Minibinder design against a DUF2508 family protein

The target is a DUF2508 family protein from Lachnospiraceae.

Target sequence, possibly a single domain: MLTADDFLEETMAARVSQILEGDDRQAQELYGKQEAFIQGMEPDRKVQFEELIEDMIMWGARQCHLVYKAAFLDGLRLGHKAF

Starting binder: KESKVVIRLAMVLLRKYLRKQVFKKDKVSETSVNLVLRLLRRVIKRLKEQTDDPDVKKELDEFKKYIVKELAEKVGGNKKLQEIIEEFVK

All structures and binding outcomes here are computed predictions, not measurements.

Trial 1 changes leucine 13 to valine and leucine 14 to lysine. The predicted effect on binding is strongly negative. In the starting helix 1, Leu13 rests against target Gly60, Ala61 and Cys64, and Leu14 against target Ile57. The variant cannot be placed reliably, perhaps because a shorter side chain and a charge suit this nonpolar patch poorly.

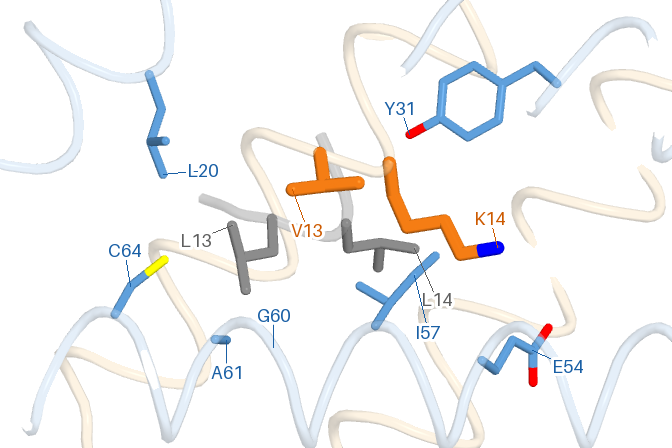
Leucine 13 to valine and leucine 14 to lysine with target Ile57, Gly60, Ala61 and Cys64, showing old side chains in gray, new ones in orange and target residues in blue. Here and below, any dashes link polar atoms that lie close in one sampled model; the description keeps to bonds found in a majority of the models.

Trial 2 changes threonine 31 to serine, serine 32 to valine and phenylalanine 63 to valine. This variant's predicted affinity sinks below that of the current lead, still the starting design. Val32 meets target Glu35 more fully than serine does, and Ser31 grazes target Gln39, but binder Leu14 loses target Ile57. Binder position 63 has no lasting target contact either way, so any cost there would be indirect.

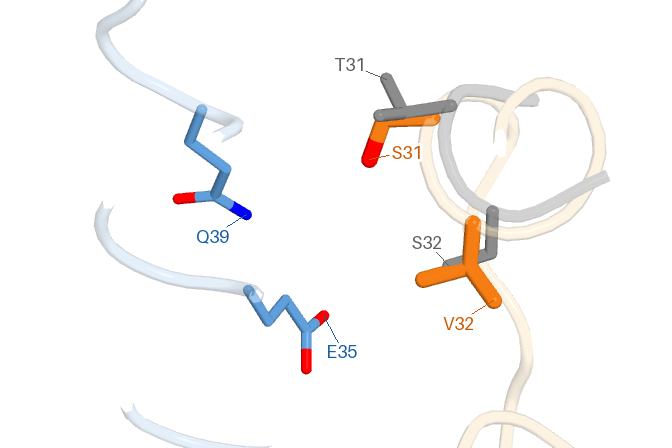
Threonine 31 to serine and serine 32 to valine, with target Glu35 and Gln39.

Trial 3 changes alanine 10 to histidine, leucine 35 to isoleucine and arginine 38 to phenylalanine. The binder's modelled hold on the target loosens. His10 fills out light contacts with target Met58 and Ala61, and Ile35 reaches target Ile38. In helix 2, Phe38 lies against target Val47, Glu50 and Glu51 but gives up arginine's salt bridge to Glu50. A nonpolar ring may be a poor partner for these carboxylates.

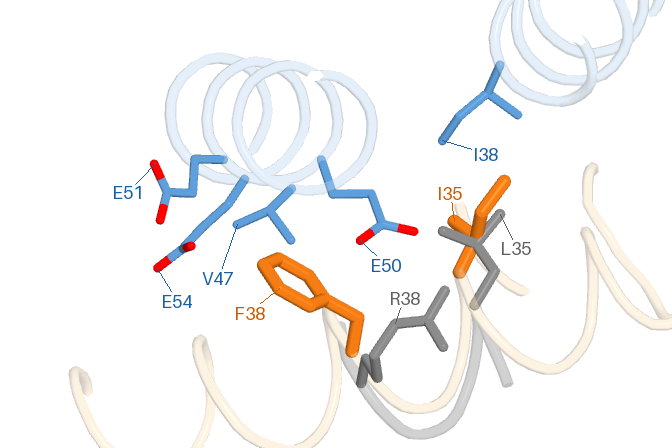
Arginine 38 to phenylalanine and leucine 35 to isoleucine, with target Ile38, Val47, Glu50 and Glu51.

In trial 4, the combination of leucine 9 to proline, lysine 20 to leucine and lysine 25 to asparagine is predicted to be very detrimental to binding. Binder Leu9 nestles among target Met12, Ala13, Val16, Ala61, Cys64 and His65; proline keeps only Val16 and Ala61, and tends to disrupt helices. Asn25 also drops the binder loop's salt bridge to target Glu35. Binder Leu20 extends from target Tyr31 to Ala27 and Gln28, apparently without compensating.

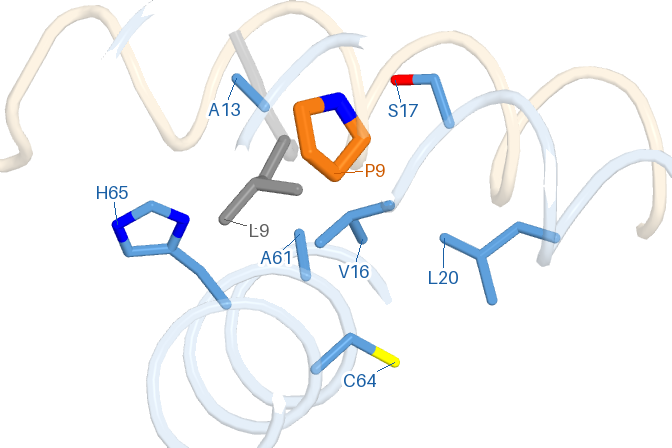
Leucine 9 to proline, with target Ala13, Val16, Ala61, Cys64 and His65.

Trial 5 changes leucine 14 to phenylalanine and arginine 42 to lysine. The computed effect on binding is strongly negative. Phe14 retains target Ile57. Lys42 trades salt bridges with target Glu51 and Glu54 for a pairing with Glu50, while binder Arg46 loses its packing against target Glu54 and Met58. Arginine's broad charged group may suit this acidic cluster better, though the bulkier Phe14 could also contribute.

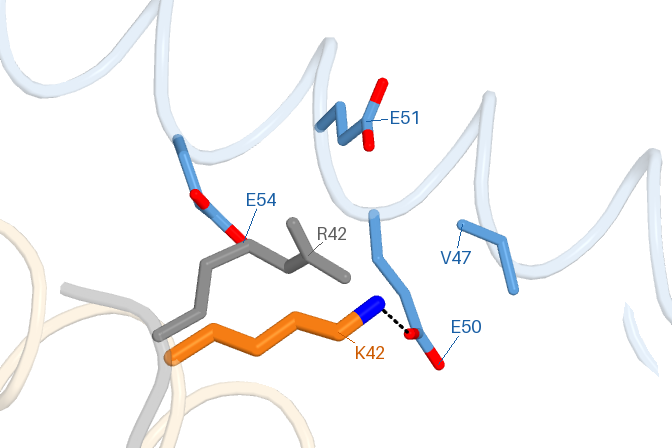
Arginine 42 to lysine, with target Glu50, Glu51 and Glu54.

Trial 6 changes leucine 35 to aspartate, arginine 46 to glutamine and leucine 47 to alanine. The variant's expected affinity falls far below the current lead's. Asp35 pairs with target Lys46 but brings a like charge close to target Glu50. Gln46 forfeits salt bridges to target Glu54 and Asp55, and neither it nor Ala47 maintains contact with target Met58. These losses plausibly outweigh removing a positive charge near target Arg62.

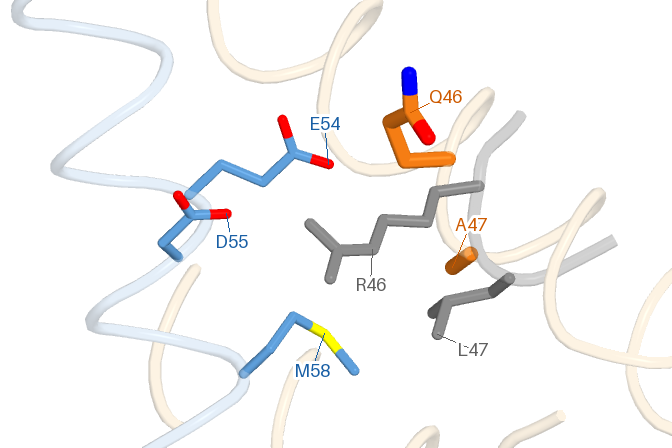
Arginine 46 to glutamine and leucine 47 to alanine, with target Glu54, Asp55 and Met58.

Trial 7 changes lysine 20 to glutamine and serine 32 to valine. The predicted hold on the target tightens. Neutral Gln20 keeps target Tyr31 and adds Ala27, while Val32 again settles against target Glu35. Both may improve the fit, although neither is tested alone and Val32 also appears in the unfavorable trial 2. This variant becomes the current lead, and both substitutions carry forward.

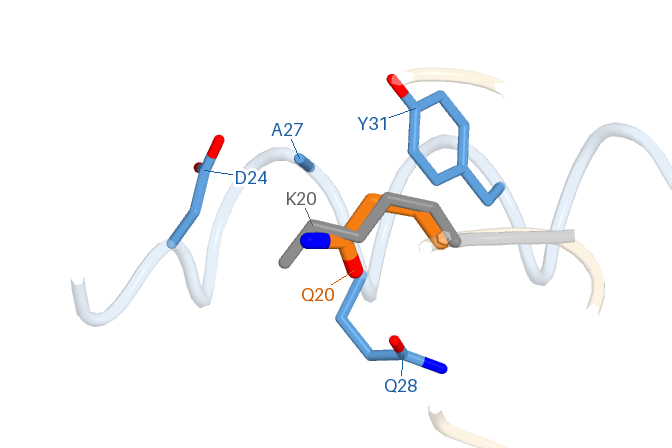
Lysine 20 to glutamine, with target Asp24, Ala27, Gln28 and Tyr31.

In trial 8, the combination of lysine 16 to aspartate, glutamine 21 to leucine and alanine 72 to glutamine is predicted to be about neutral for binding. Asp16 stays against target Leu20 but loses lysine's hydrogen bond to that backbone and its salt bridge to target Asp24. Leu21 keeps target Tyr31 without glutamine's hydrogen bond to target Gln34, and Gln72 makes no persistent target contact. These polar links may be dispensable, or offset by added packing from binder Val6, Leu9 and Val12. The lead stands.

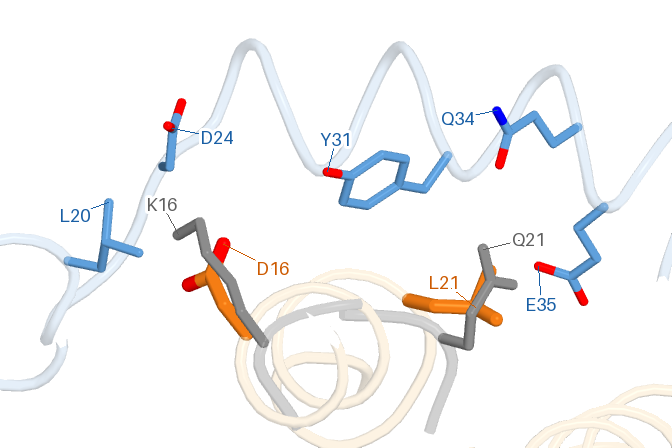
Lysine 16 to aspartate and glutamine 21 to leucine, with target Leu20, Asp24, Tyr31 and Gln34.

Trial 9 changes leucine 9 to histidine, tyrosine 17 to glutamate and leucine 35 to glutamine. The modelled effect on binding is severely negative. No dependable bound arrangement emerges. The substitutions put a polar ring in Leu9's largely nonpolar pocket, remove the tyrosine that touches target Tyr31 and Ile53 and hydrogen bonds to Gln34, and replace the leucine against target Glu50. Lost hydrophobic burial is a plausible cause.

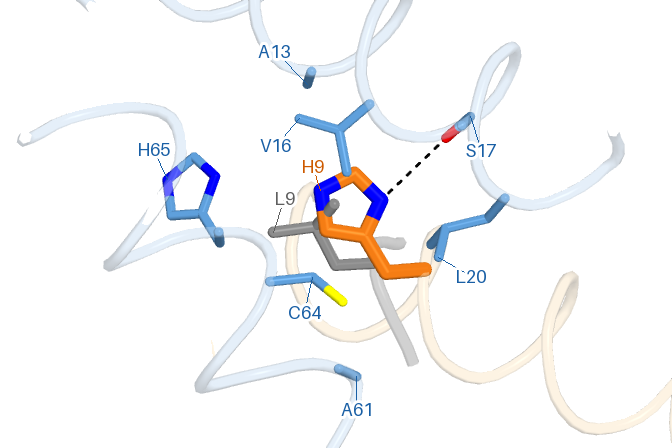
Leucine 9 to histidine, with target Ala13, Val16, Ala61, Cys64 and His65.

Trial 10 changes arginine 8 to histidine and leucine 47 to phenylalanine. This variant's computed affinity drops below the current lead's. His8 only brushes target Ala13, and the salt bridges from binder Arg8 and Lys4 to target Glu10 disappear. Phe47 keeps target Met58, but binder Arg46 loses it. Weaker charge pairing or crowding by the ring could be responsible.

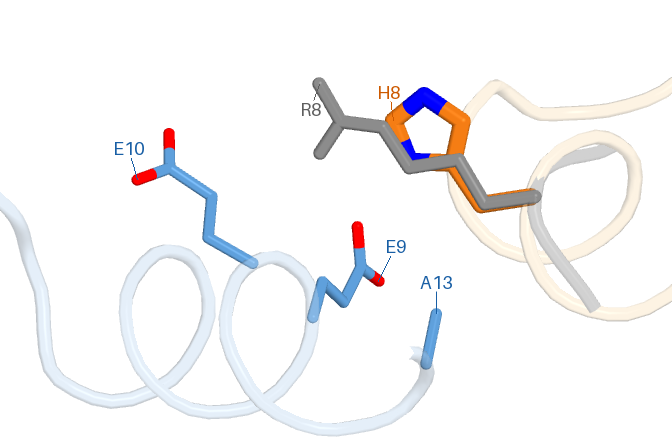
Arginine 8 to histidine, with target Glu9, Glu10 and Ala13.

Trial 11 changes leucine 35 to isoleucine, arginine 42 to lysine and valine 43 to isoleucine. The modelled hold loosens sharply. Yet Ile35 adds target Ile38, Lys42 preserves the salt bridges to target Glu51 and Glu54, and Ile43 stays against Glu54. Farther away, binder Gln20, Ser29 and Thr31 lose target Ala27, Glu35 and Gln39, respectively. The local contacts do not explain so large a drop, though Ile35 and Lys42 each appear in an earlier unfavorable variant.

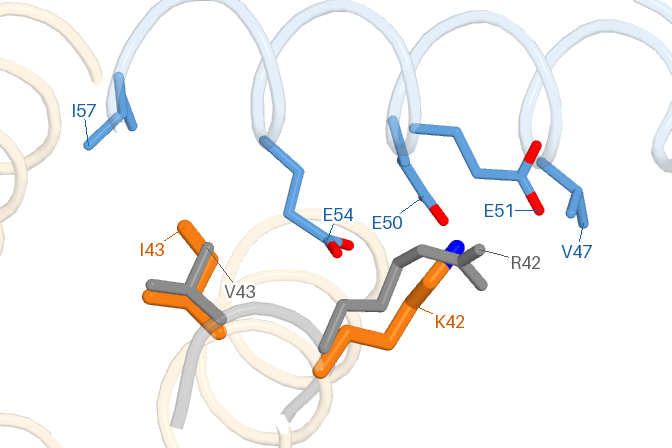
Arginine 42 to lysine and valine 43 to isoleucine, with target Glu50, Glu51 and Glu54.

In trial 12, pairing threonine 31 to alanine with leucine 35 to phenylalanine is predicted to be roughly neutral for binding. Phe35 keeps target Glu50 and spreads onto the nonpolar target Ile38 and Phe49, whereas the smaller Ala31 retains only a faint touch of threonine's partners, target Ile38 and Gln39. Gain and loss may cancel, and neither substitution is kept.

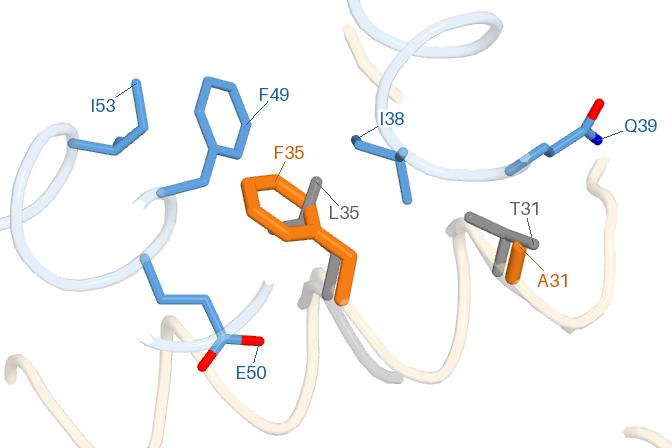
Leucine 35 to phenylalanine and threonine 31 to alanine, with target Ile38, Gln39, Phe49 and Glu50.

Trial 13 changes valine 12 to tryptophan, glutamine 20 to phenylalanine and lysine 24 to leucine. The predicted effect on binding is strongly negative. Trp12 exchanges target Ala13 for Leu20, and Phe20 broadens its footprint to target Asp24 and Gln28, where Leu24 loses lysine's contact with Gln28. Binder Leu13 and Lys16 also lose their packing against target Cys64 and Leu20, respectively, suggesting that the large rings disturb the seating of helix 1.

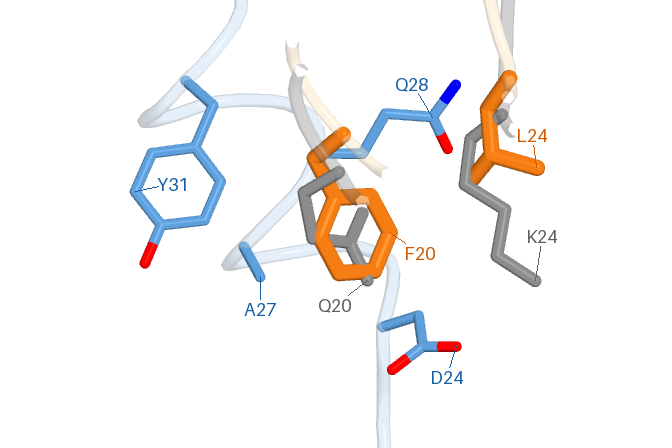
Glutamine 20 to phenylalanine and lysine 24 to leucine, with target Asp24, Ala27, Gln28 and Tyr31.

Trial 14 changes leucine 18 to isoleucine, glutamine 21 to leucine and leucine 35 to phenylalanine. The variant's predicted affinity rises above the current lead's. Leu21 leaves glutamine's partners, target Tyr31 and Gln34, for Glu35 and Ile38, and Phe35 again adds target Ile38 and Phe49. Binder position 18 has no regular target contact before or after. Leu21 and Phe35 each appear earlier in neutral variants, so jointly covering target Ile38 may be what helps. All three substitutions carry into the new lead.

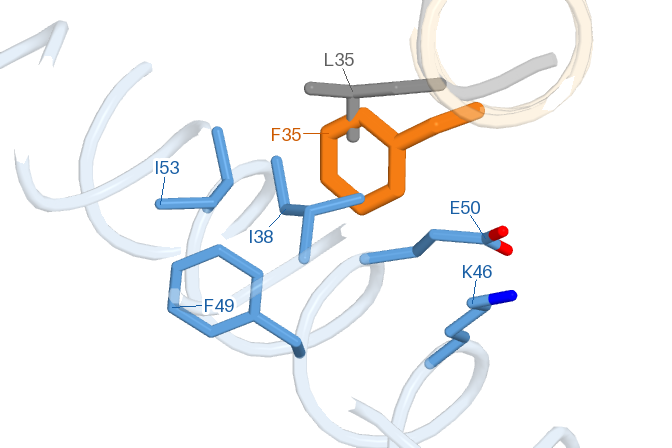
Leucine 35 to phenylalanine, with target Ile38, Phe49 and Glu50.

Trial 15 changes lysine 25 to arginine and leucine 39 to valine. The computed hold on the target is essentially unchanged. Arg25 preserves the salt bridge to target Glu35, and Val39 keeps target Ile53 while exchanging Glu54 for Glu50. Conserving charge and nonpolar character seems sufficient here, and the lead stands.

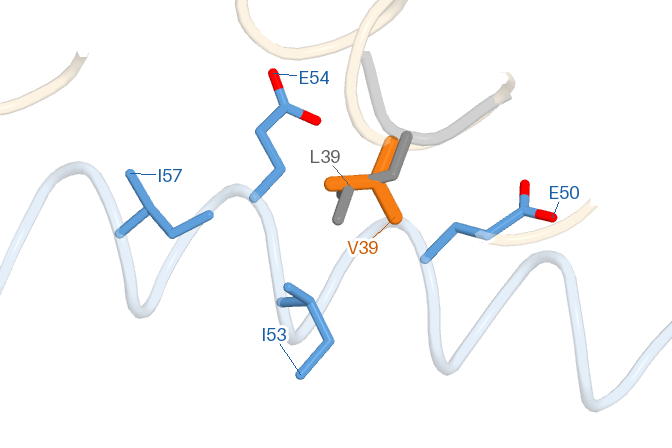
Leucine 39 to valine, with target Glu50, Ile53 and Glu54.

In trial 16, the combination of lysine 25 to arginine, threonine 31 to serine and valine 33 to leucine is predicted to be about neutral for binding. Arg25 keeps its pairing with target Glu35 and adds a hydrogen bond to the backbone of target Gln28. Ser31 trades packing against target Ile38 and Gln39 for a hydrogen bond to target Lys46, and binder position 33 remains without a lasting partner. The new bonds may merely offset the lost packing, and none of these substitutions is kept.

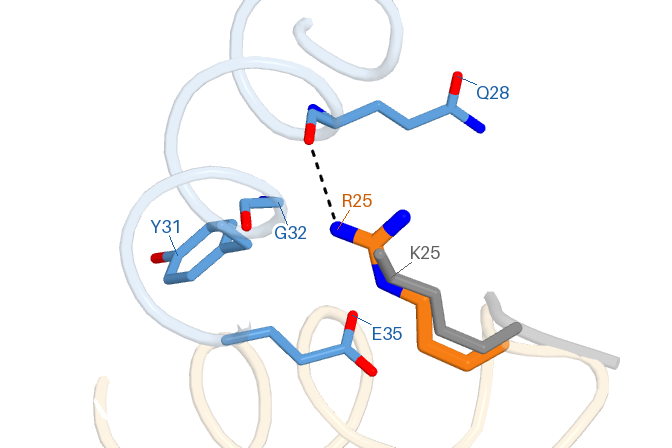
Lysine 25 to arginine, with target Gln28 and Glu35.

The best design overall comes from trial 14, with a confidently modelled interface and better predicted binding than the start. It carries leucine 18 to isoleucine, lysine 20 to glutamine, glutamine 21 to leucine, serine 32 to valine and leucine 35 to phenylalanine.

Final binder: KESKVVIRLAMVLLRKYIRQLVFKKDKVSETVVNFVLRLLRRVIKRLKEQTDDPDVKKELDEFKKYIVKELAEKVGGNKKLQEIIEEFVK

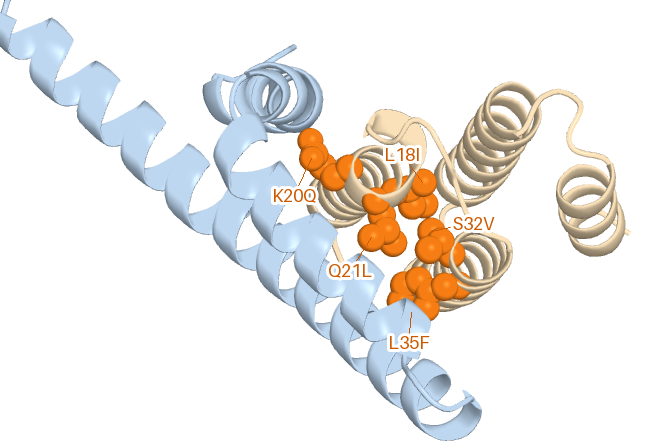
The final complex, with the target in pale blue, the binder in pale orange and side chains that differ from the start as orange spheres.

Although every substitution is tested in combination, the predictions favor a consistent pattern. On binder helix 1, they favor leucines at 9, 13 and 14 against target Val16, Ile57, Ala61 and Cys64, and Tyr17 against target Tyr31, Gln34 and Ile53. Polar Gln20 suits the surface around target Asp24 and Tyr31, while Leu21 and aromatic Phe35 together cover target Ile38, with Phe35 also reaching target Phe49.

The predictions also favor positive charge facing the target's acidic residues: arginines at binder positions 42 and 46 for target Glu50, Glu51, Glu54 and Asp55, with Arg38 alongside, and lysine or arginine at 25 for target Glu35. Binder Leu47 covers target Met58, and binder positions 31 and 39 appear to tolerate smaller residues.

The binder changes to avoid, judging by the combinations that fare poorly in prediction, are proline or histidine at 9, lysine or phenylalanine at 14, tryptophan at 12, nonpolar residues at 20, polar residues or isoleucine at 35, and replacement of the arginines at 8, 38, 42 and 46, even by lysine at 42.